Client: The target is a single-stranded DNA-binding protein from Bacillaceae. What is the site like?

Consultant: It combines strands and loops, which offer hydrophobic side chains and exposed backbone, with a largely polar helical surface. The structures and binding outcomes we discuss all come from a prediction model, and none is measured.

Client: The target sequence is: MLNQVTLIGRLTKDPDLMFTNSGVAYVKLFLAVQRPFKNNEGVNDVDFIPCTIWRKRAENTANYCHKGSLVAVTGRIQIRQFTNKEEEKVFVTEVVGEDLRFLKLESSRRQQEQKQQQTANQTP

The starting nanobody is: EVQLVESGGGLVQAGGSLRLSCVASGIISSNTALAWYRQPPGNERDWVATIHRTKQHYADSVKGRFTVSRDNAKNTLYLQMNSLEPEDTATYYCWDYSNDIWGQGTLVTVSS

Predicted structure:
């Protein structure tokens, strides 16, 4: 059986390292993932995908990521079921991250392109 | 390589206070999560508290009574234990999350 997802997006807030009652480290985060098409108002909608990172990877995420960090998350989809206050079944879809990688910022790429243009234009 | 050495355990009456120390023999990053665990006699090791950067996290059983802190200049983790109860009797261990290194433990006995 195969359950694999890969997401590229930006963190919506600084990750905060949390611990279960047994002391297992985790981070819950939302990845802002832009849809590749515009809606009727000419705007690309954004999906906010809940991800959970566990253990040592959670510590690394909390230490090295911040709001706006561009990351790639690979992992699996997990469905959790519980009963809410109104005694209704609730299904929650989340990504359990198996790996998280930091990616190059778009602004850094634009800065490199601008420097290349400036160098080409500086002719004595 | 890092070694962790706990100290400060002993016998104390219920309602009393005790301060544990955990000294690291090597350099520990200020970003490393450091934790206290305890093992009551004949039981499994239970999480007590963790400090990560400026944030402290506590197990429900110790919240409000115990305070975890660190002194990065001295490579030392502390656990201030107040309002001790007999149920707090255990061997207390410090743990370095990044390196998966445990100390040898220090025994705390709380008499009723």
């Amino acid at each position: 059986m195969l359950n694999q997802v890969t997401l590229i997006g930006r963190l919506t807030k600084d990750p905060d390292l949390m611990f279960t009652n047994s002391g297992v480290a985790y981070v819950k985060l939302f990845l802002a993932v832009q849809r590749p098409f515009k809606n009727n108002e000419g705007v690309n909608d954004v999906d906010f995908i809940p991800c959970t990172i566990w253990r040592k990877r959670a510590e690394n995420t909390a230490n090295y990521c911040h709001k706006g960090s561009l990351v790639a998350v690979t992992g699996r989809i997990q469905i959790r079921q519980f009963t809410n206050k109104e005694e209704e079944k609730v299904f929650v879809t989340e990504v359990v991250g198996e790996d998280l990688r930091f990616l190059k910022l778009e602004s850094s790429r634009r800065q490199q392109e601008q420097k290349q243009q400036q160098t080409a234009n500086q002719t004595p | 390589e890092v070694q962790l050495v706990e100290s400060g355990g002993g016998l104390v009456q219920a309602g009393g206070s005790l301060r544990l120390s955990c000294v690291a023999s090597g350099i520990i990053s200020s970003n490393t999560a450091l934790a206290w665990y305890r093992q009551p006699p004949g039981n499994e090791r239970d999480w007590v508290a963790t400090i990560h950067r400026t944030k402290q996290h506590y197990a429900d059983s110790v919240k409000g009574r115990f305070t975890v802190s660190r002194d990065n200049a001295k490579n030392t983790l502390y656990l201030q234990m107040n309002s001790l109860e007999p149920e707090d009797t255990a061997t207390y261990y410090c743990w370095d999350y990044s390196n998966d290194i445990w100390g040898q433990g220090t025994l705390v006995t709380v008499s009723s």

Where do they meet?

Consultant: We number sequentially along each chain, without an antibody scheme. In CDR1, N31 and A33 make backbone hydrogen bonds to target N63 and E59, respectively. In CDR2, T50 and H57 rest on target F19, H52 touches target L17 and bonds to its N63, R53 bonds to the target backbone at A62 and N63, and K55 pairs with target D16. In CDR3, Y97 covers target F19 and A25, while S98 bonds to target K56 and E59. Framework W47 lies against the target's N21 to G23 loop.

Client: What does T50L/R53I do as a first step?

Consultant: It comes out behind in the prediction, with no reliable placement. Isoleucine cannot reproduce arginine's side-chain hydrogen bonds to the target backbone, and leucine may crowd target F19. Either substitution could be responsible.

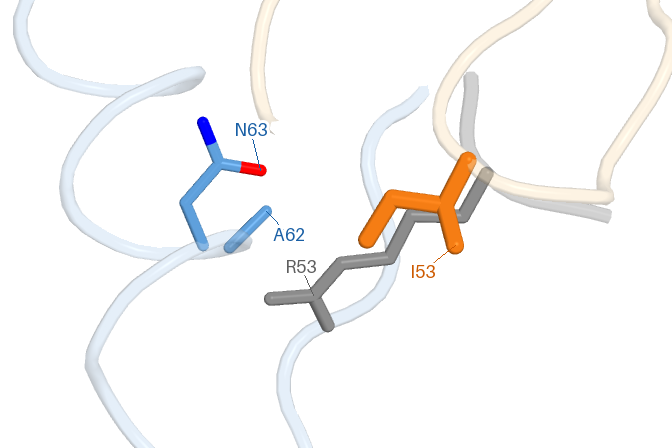
R53I beside target A62 and N63, with the old side chain gray, the new one orange and target residues blue. These views use one predicted model apiece and draw its polar contacts as dashes; the discussion ignores those that don't recur across predictions.

Client: And A33H/Y97M?

Consultant: This also falls behind, so the start remains the working design. The model finds no clear pose. Methionine lacks the ring and hydroxyl of Y97, which bonds to the target's G23 backbone, and histidine may be too bulky near target E59.

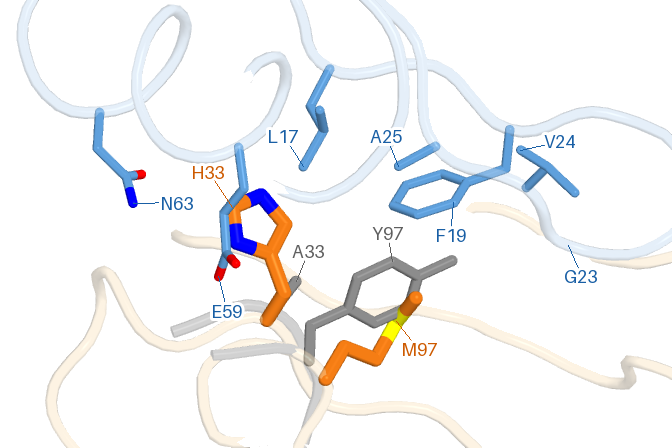
A33H/Y97M near target F19, G23, A25 and E59.

Client: What about N31L/T50S/K55R?

Consultant: It comes out ahead and becomes the working design. L31 still touches target N63 but loses the backbone bond, and S50 stays on target F19. R55 forms salt bridges with both target D14 and D16, plausibly helped by arginine's broad charged group. The pose also shifts: framework Y37 gains contacts with target T20 and N21, W47 gains a backbone bond to target N21 while leaving its S22 and G23, and A33 loses its bond to target E59. No single substitution can take the credit.

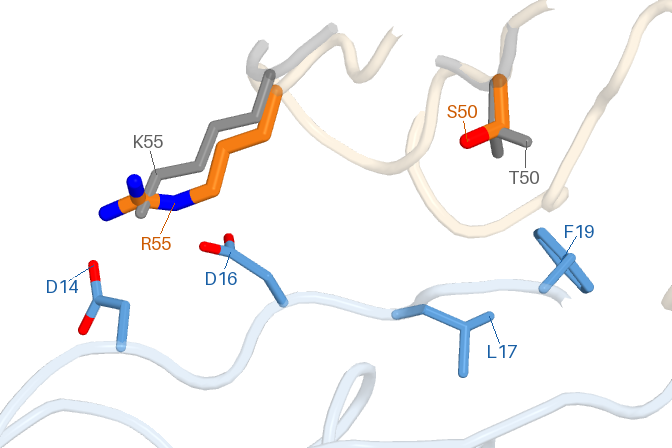
T50S/K55R with target D14, D16, L17 and F19.

Client: How does S50E/S98N fare?

Consultant: It lands far behind, without a dependable pose. Glutamate puts a charge where serine meets hydrophobic target F19, and asparagine may disturb the hydrogen bond from S98 to target E59.

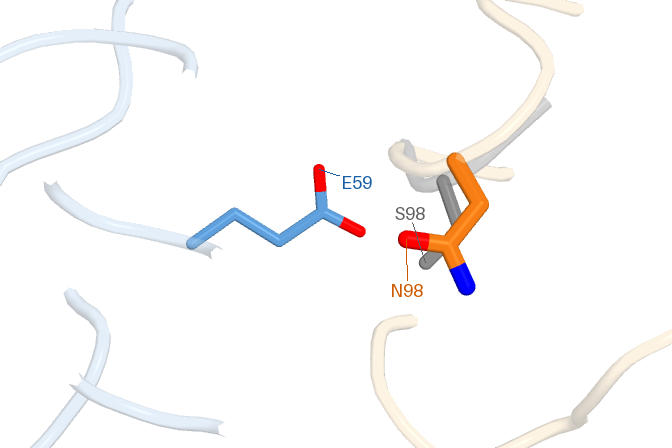
S98N beside target E59.

Client: And R55G/S98V?

Consultant: The prediction puts it far behind and cannot settle on a placement. Glycine removes the side chain that pairs with target D14 and D16, while valine has no hydroxyl to offer target E59. Both losses could matter.

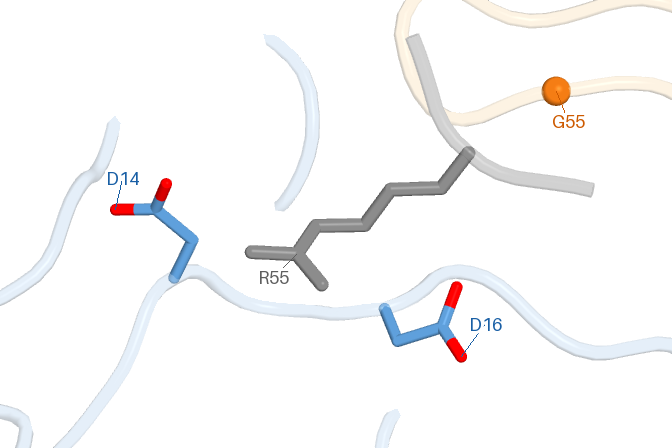
R55G beside target D14 and D16.

Client: What happens with R53P/H57Y?

Consultant: It comes out far behind, and its docking is uncertain. Proline cannot replace the bonds from R53 to the target helix and may distort CDR2. Tyrosine needs more room than H57, which now lies against target D16 and M18.

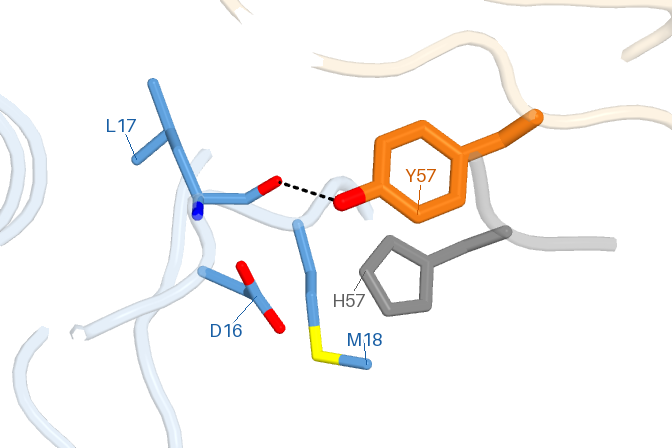
H57Y near target D16, L17 and M18.

Client: What about H57F/Y97L?

Consultant: This step comes out far ahead, and both substitutions are carried forward. F57 contacts target M18 and F19 instead of target D16 and M18, a plausible match between a nonpolar ring and a hydrophobic patch. Where Y97 touches target L17, F19, A25 and E59, the smaller L97 lies against target K56 and E59, presumably along their carbon stems. L31 and A33 regain their backbone bonds to the helix, while the framework gives up its new contacts with target T20 and N21. The gain belongs to the pair.

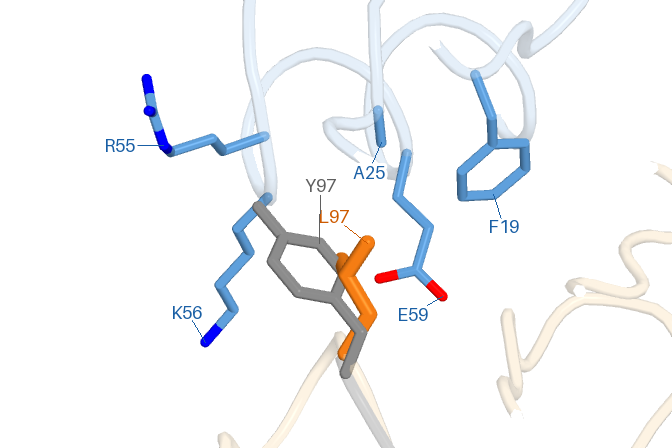
Y97L among target F19, A25, K56 and E59.

Client: And R55Y in the binder?

Consultant: It comes out about level, so the working design keeps arginine. By now R55 has a salt bridge only to target D16, which tyrosine merely grazes. That bridge therefore seems dispensable here.

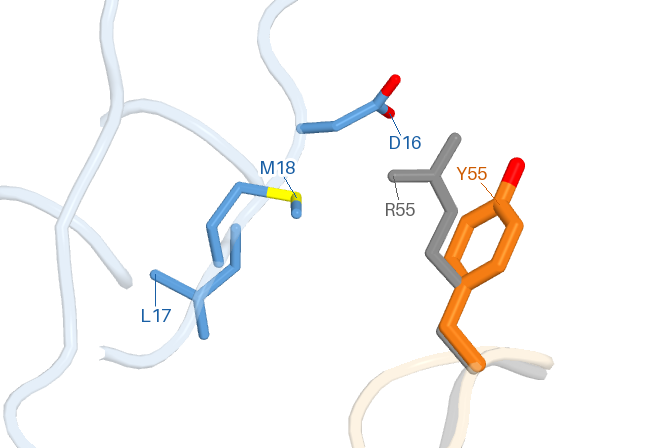
Binder R55Y near target D16, L17 and M18.

Client: What does H52V do?

Consultant: It drops far behind, leaving no convincing pose. Histidine both rests against target L17 and hydrogen-bonds to target N63. Valine is shorter and has no polar group, so it probably fails to link those two parts of the site. This time the loss traces to a single substitution.

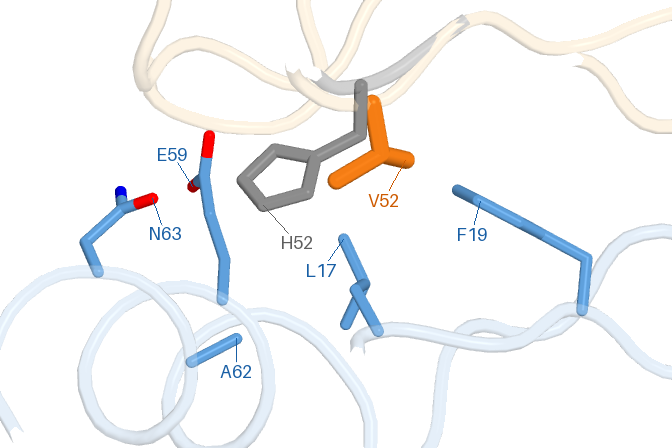
H52V among target L17, F19, E59 and N63.

Client: How about S50G/S98D?

Consultant: That is far behind too, with no trustworthy placement. Glycine removes the side chain touching target F19. Aspartate brings negative charge to where serine bonds to target E59, so repulsion is plausible.

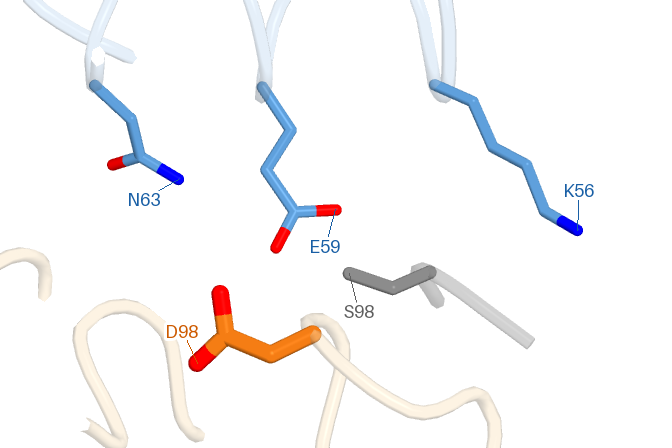
S98D near target K56, E59 and N63.

Client: And A33P/S50T/F57Y?

Consultant: It trails by a wide margin, and the pose is unresolved. Proline lacks the backbone NH that A33 presumably donates to target E59. The other substitutions add a methyl near target F19 and a hydroxyl near target M18 and F19, and their effects cannot be separated.

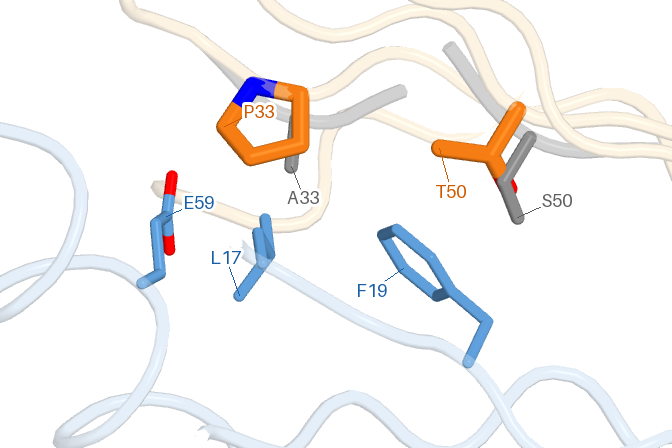
A33P/S50T with target L17, F19 and E59.

Client: What comes of A33G/L97G/S98A?

Consultant: The prediction leaves it far behind, with no firm docking. All three original residues contact target E59. Trimming them removes packing surface and a hydroxyl, and the glycines may also loosen the loops.

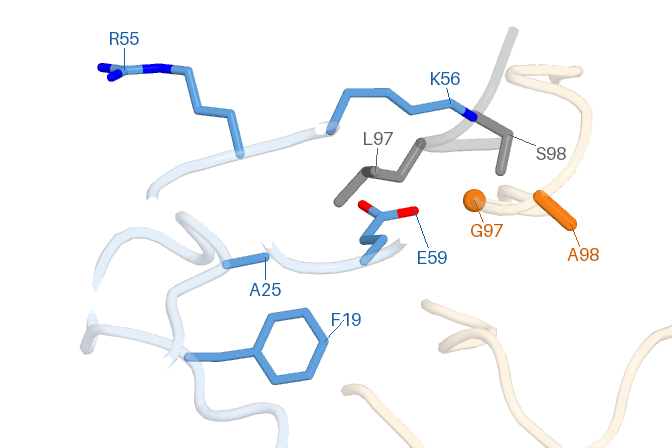
L97G/S98A near target F19, A25, K56 and E59.

Client: What about L31E/F57Y/L97M?

Consultant: It comes out far behind, although it still has a pose. E31 keeps the contacts with target N63 but loses leucine's packing against target Y64. Y57 stays on target M18 and F19 and adds a bond to the target's L17 backbone. M97 keeps target E59 but trades target K56 for A25. Lost packing may outweigh the new hydrogen bond, though the contacts do not clearly explain so large a drop.

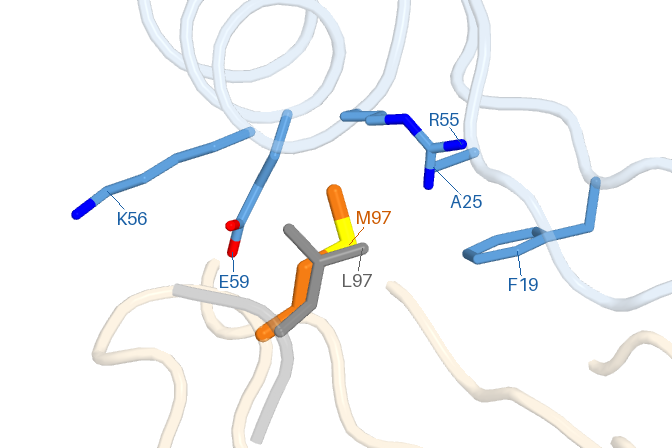
L97M among target F19, A25, K56 and E59.

Client: And T32S/S50A/R53Y?

Consultant: The result is roughly a tie, and the working design stays. Binder residue 32 only brushes target E59 either way, and A50 preserves the contact with target F19, suggesting serine's hydroxyl is optional. Y53 bonds to target N63 in place of arginine's bonds to the target backbone at A62 and N63. A33 also stops packing against target E59.

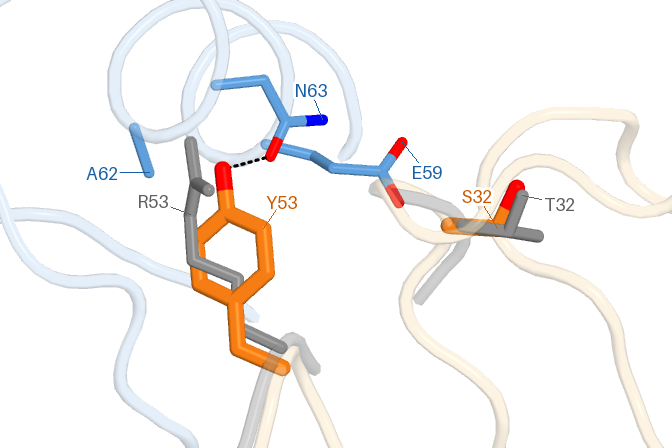
T32S/R53Y beside target E59, A62 and N63.

Client: How does S50Q do?

Consultant: On its own it sends the design far behind, and no credible pose remains. Glutamine is much longer than serine and ends in a polar amide, which probably fits poorly in the space against target F19.

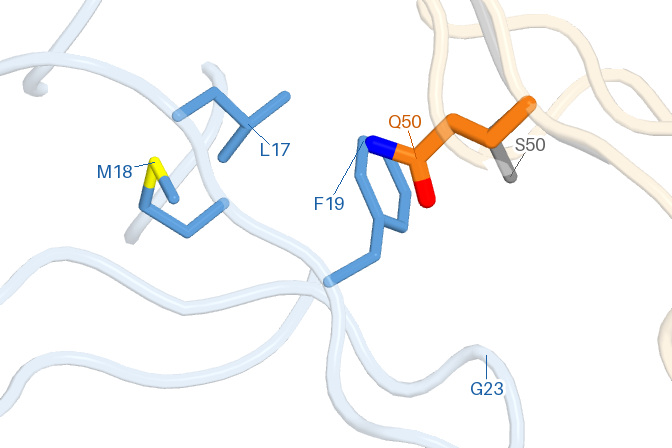
S50Q near target L17, M18, F19 and G23.

Client: What about S30P?

Consultant: It comes out ahead in the prediction and joins the working design. Neither residue touches the target consistently, and A33 loses its packing against target E59, so contacts do not explain the gain. Proline may stiffen CDR1 in a useful shape.

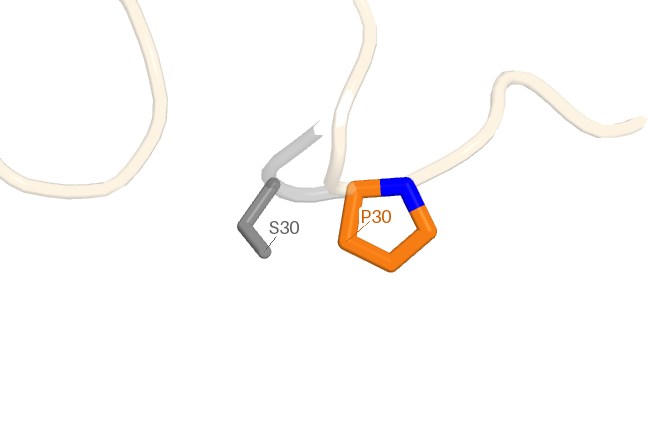
S30P, with no target residue close enough to be drawn.

Client: And S50T/R53Q/S98R?

Consultant: This one falls behind. T50 still meets target F19, and Q53 bonds to target N63, whose backbone arginine engages. R98 gains a salt bridge to target E59 and a bond to target N60, but loses serine's backbone bond to target K56. Binder R55 also stops packing against target D16. The new charge pair apparently does not make up for the other changes.

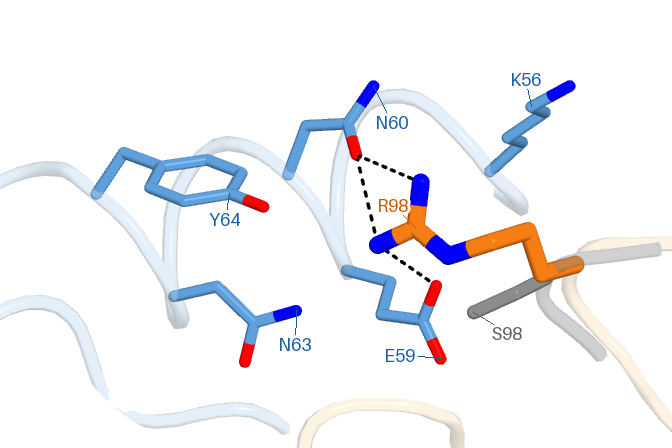
S98R among target K56, E59, N60 and N63.

Client: What does A33N/S50I/S98D do?

Consultant: It comes out far behind and cannot be placed reliably. Asparagine adds bulk where A33 bonds to target E59, isoleucine may crowd target F19, and aspartate may repel target E59. Any of these could contribute.

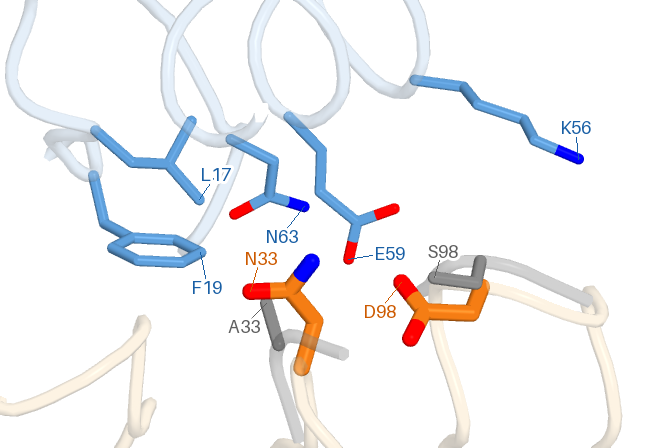
A33N/S98D near target F19, K56, E59 and N63.

Client: Which design is best overall?

Consultant: The one carrying S30P/N31L/T50S/K55R/H57F/Y97L. It comes out far ahead of the start in the prediction, with moderate confidence in its interface. Its sequence is: EVQLVESGGGLVQAGGSLRLSCVASGIISPLTALAWYRQPPGNERDWVASIHRTRQFYADSVKGRFTVSRDNAKNTLYLQMNSLEPEDTATYYCWDLSNDIWGQGTLVTVSS

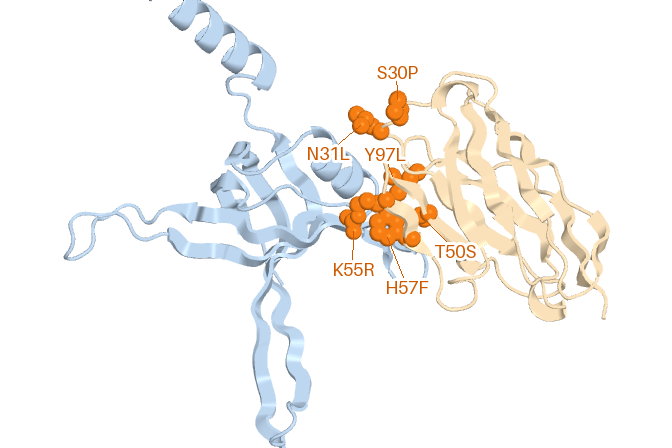
The whole final complex, with the target pale blue, the binder pale orange and side chains that differ from the start as orange spheres.

Client: So what does this target want from a binder?

Consultant: The predictions favor hydrophobic cover over target L17, M18 and F19, together with hydrogen bonds to the helix at target K56, E59 and N63. On the binder, that means phenylalanine at 57, a small serine or alanine at 50, and histidine at 52 to link the two surfaces, with framework Y37 and W47 holding the region around target G23. Along the helix, they favor leucines at 31 and 97, and small A33 and S98 with their backbone bonds intact. Proline at 30 helps without steady contact. Positions 53 and 55 look more tolerant, as each accepts tyrosine in a design that comes out level.

The clearest things to avoid are valine at 52 and glutamine at 50. Bulky residues at 50 more generally, and replacements of A33 or S98, also look unfavorable, though that evidence comes from combined substitutions.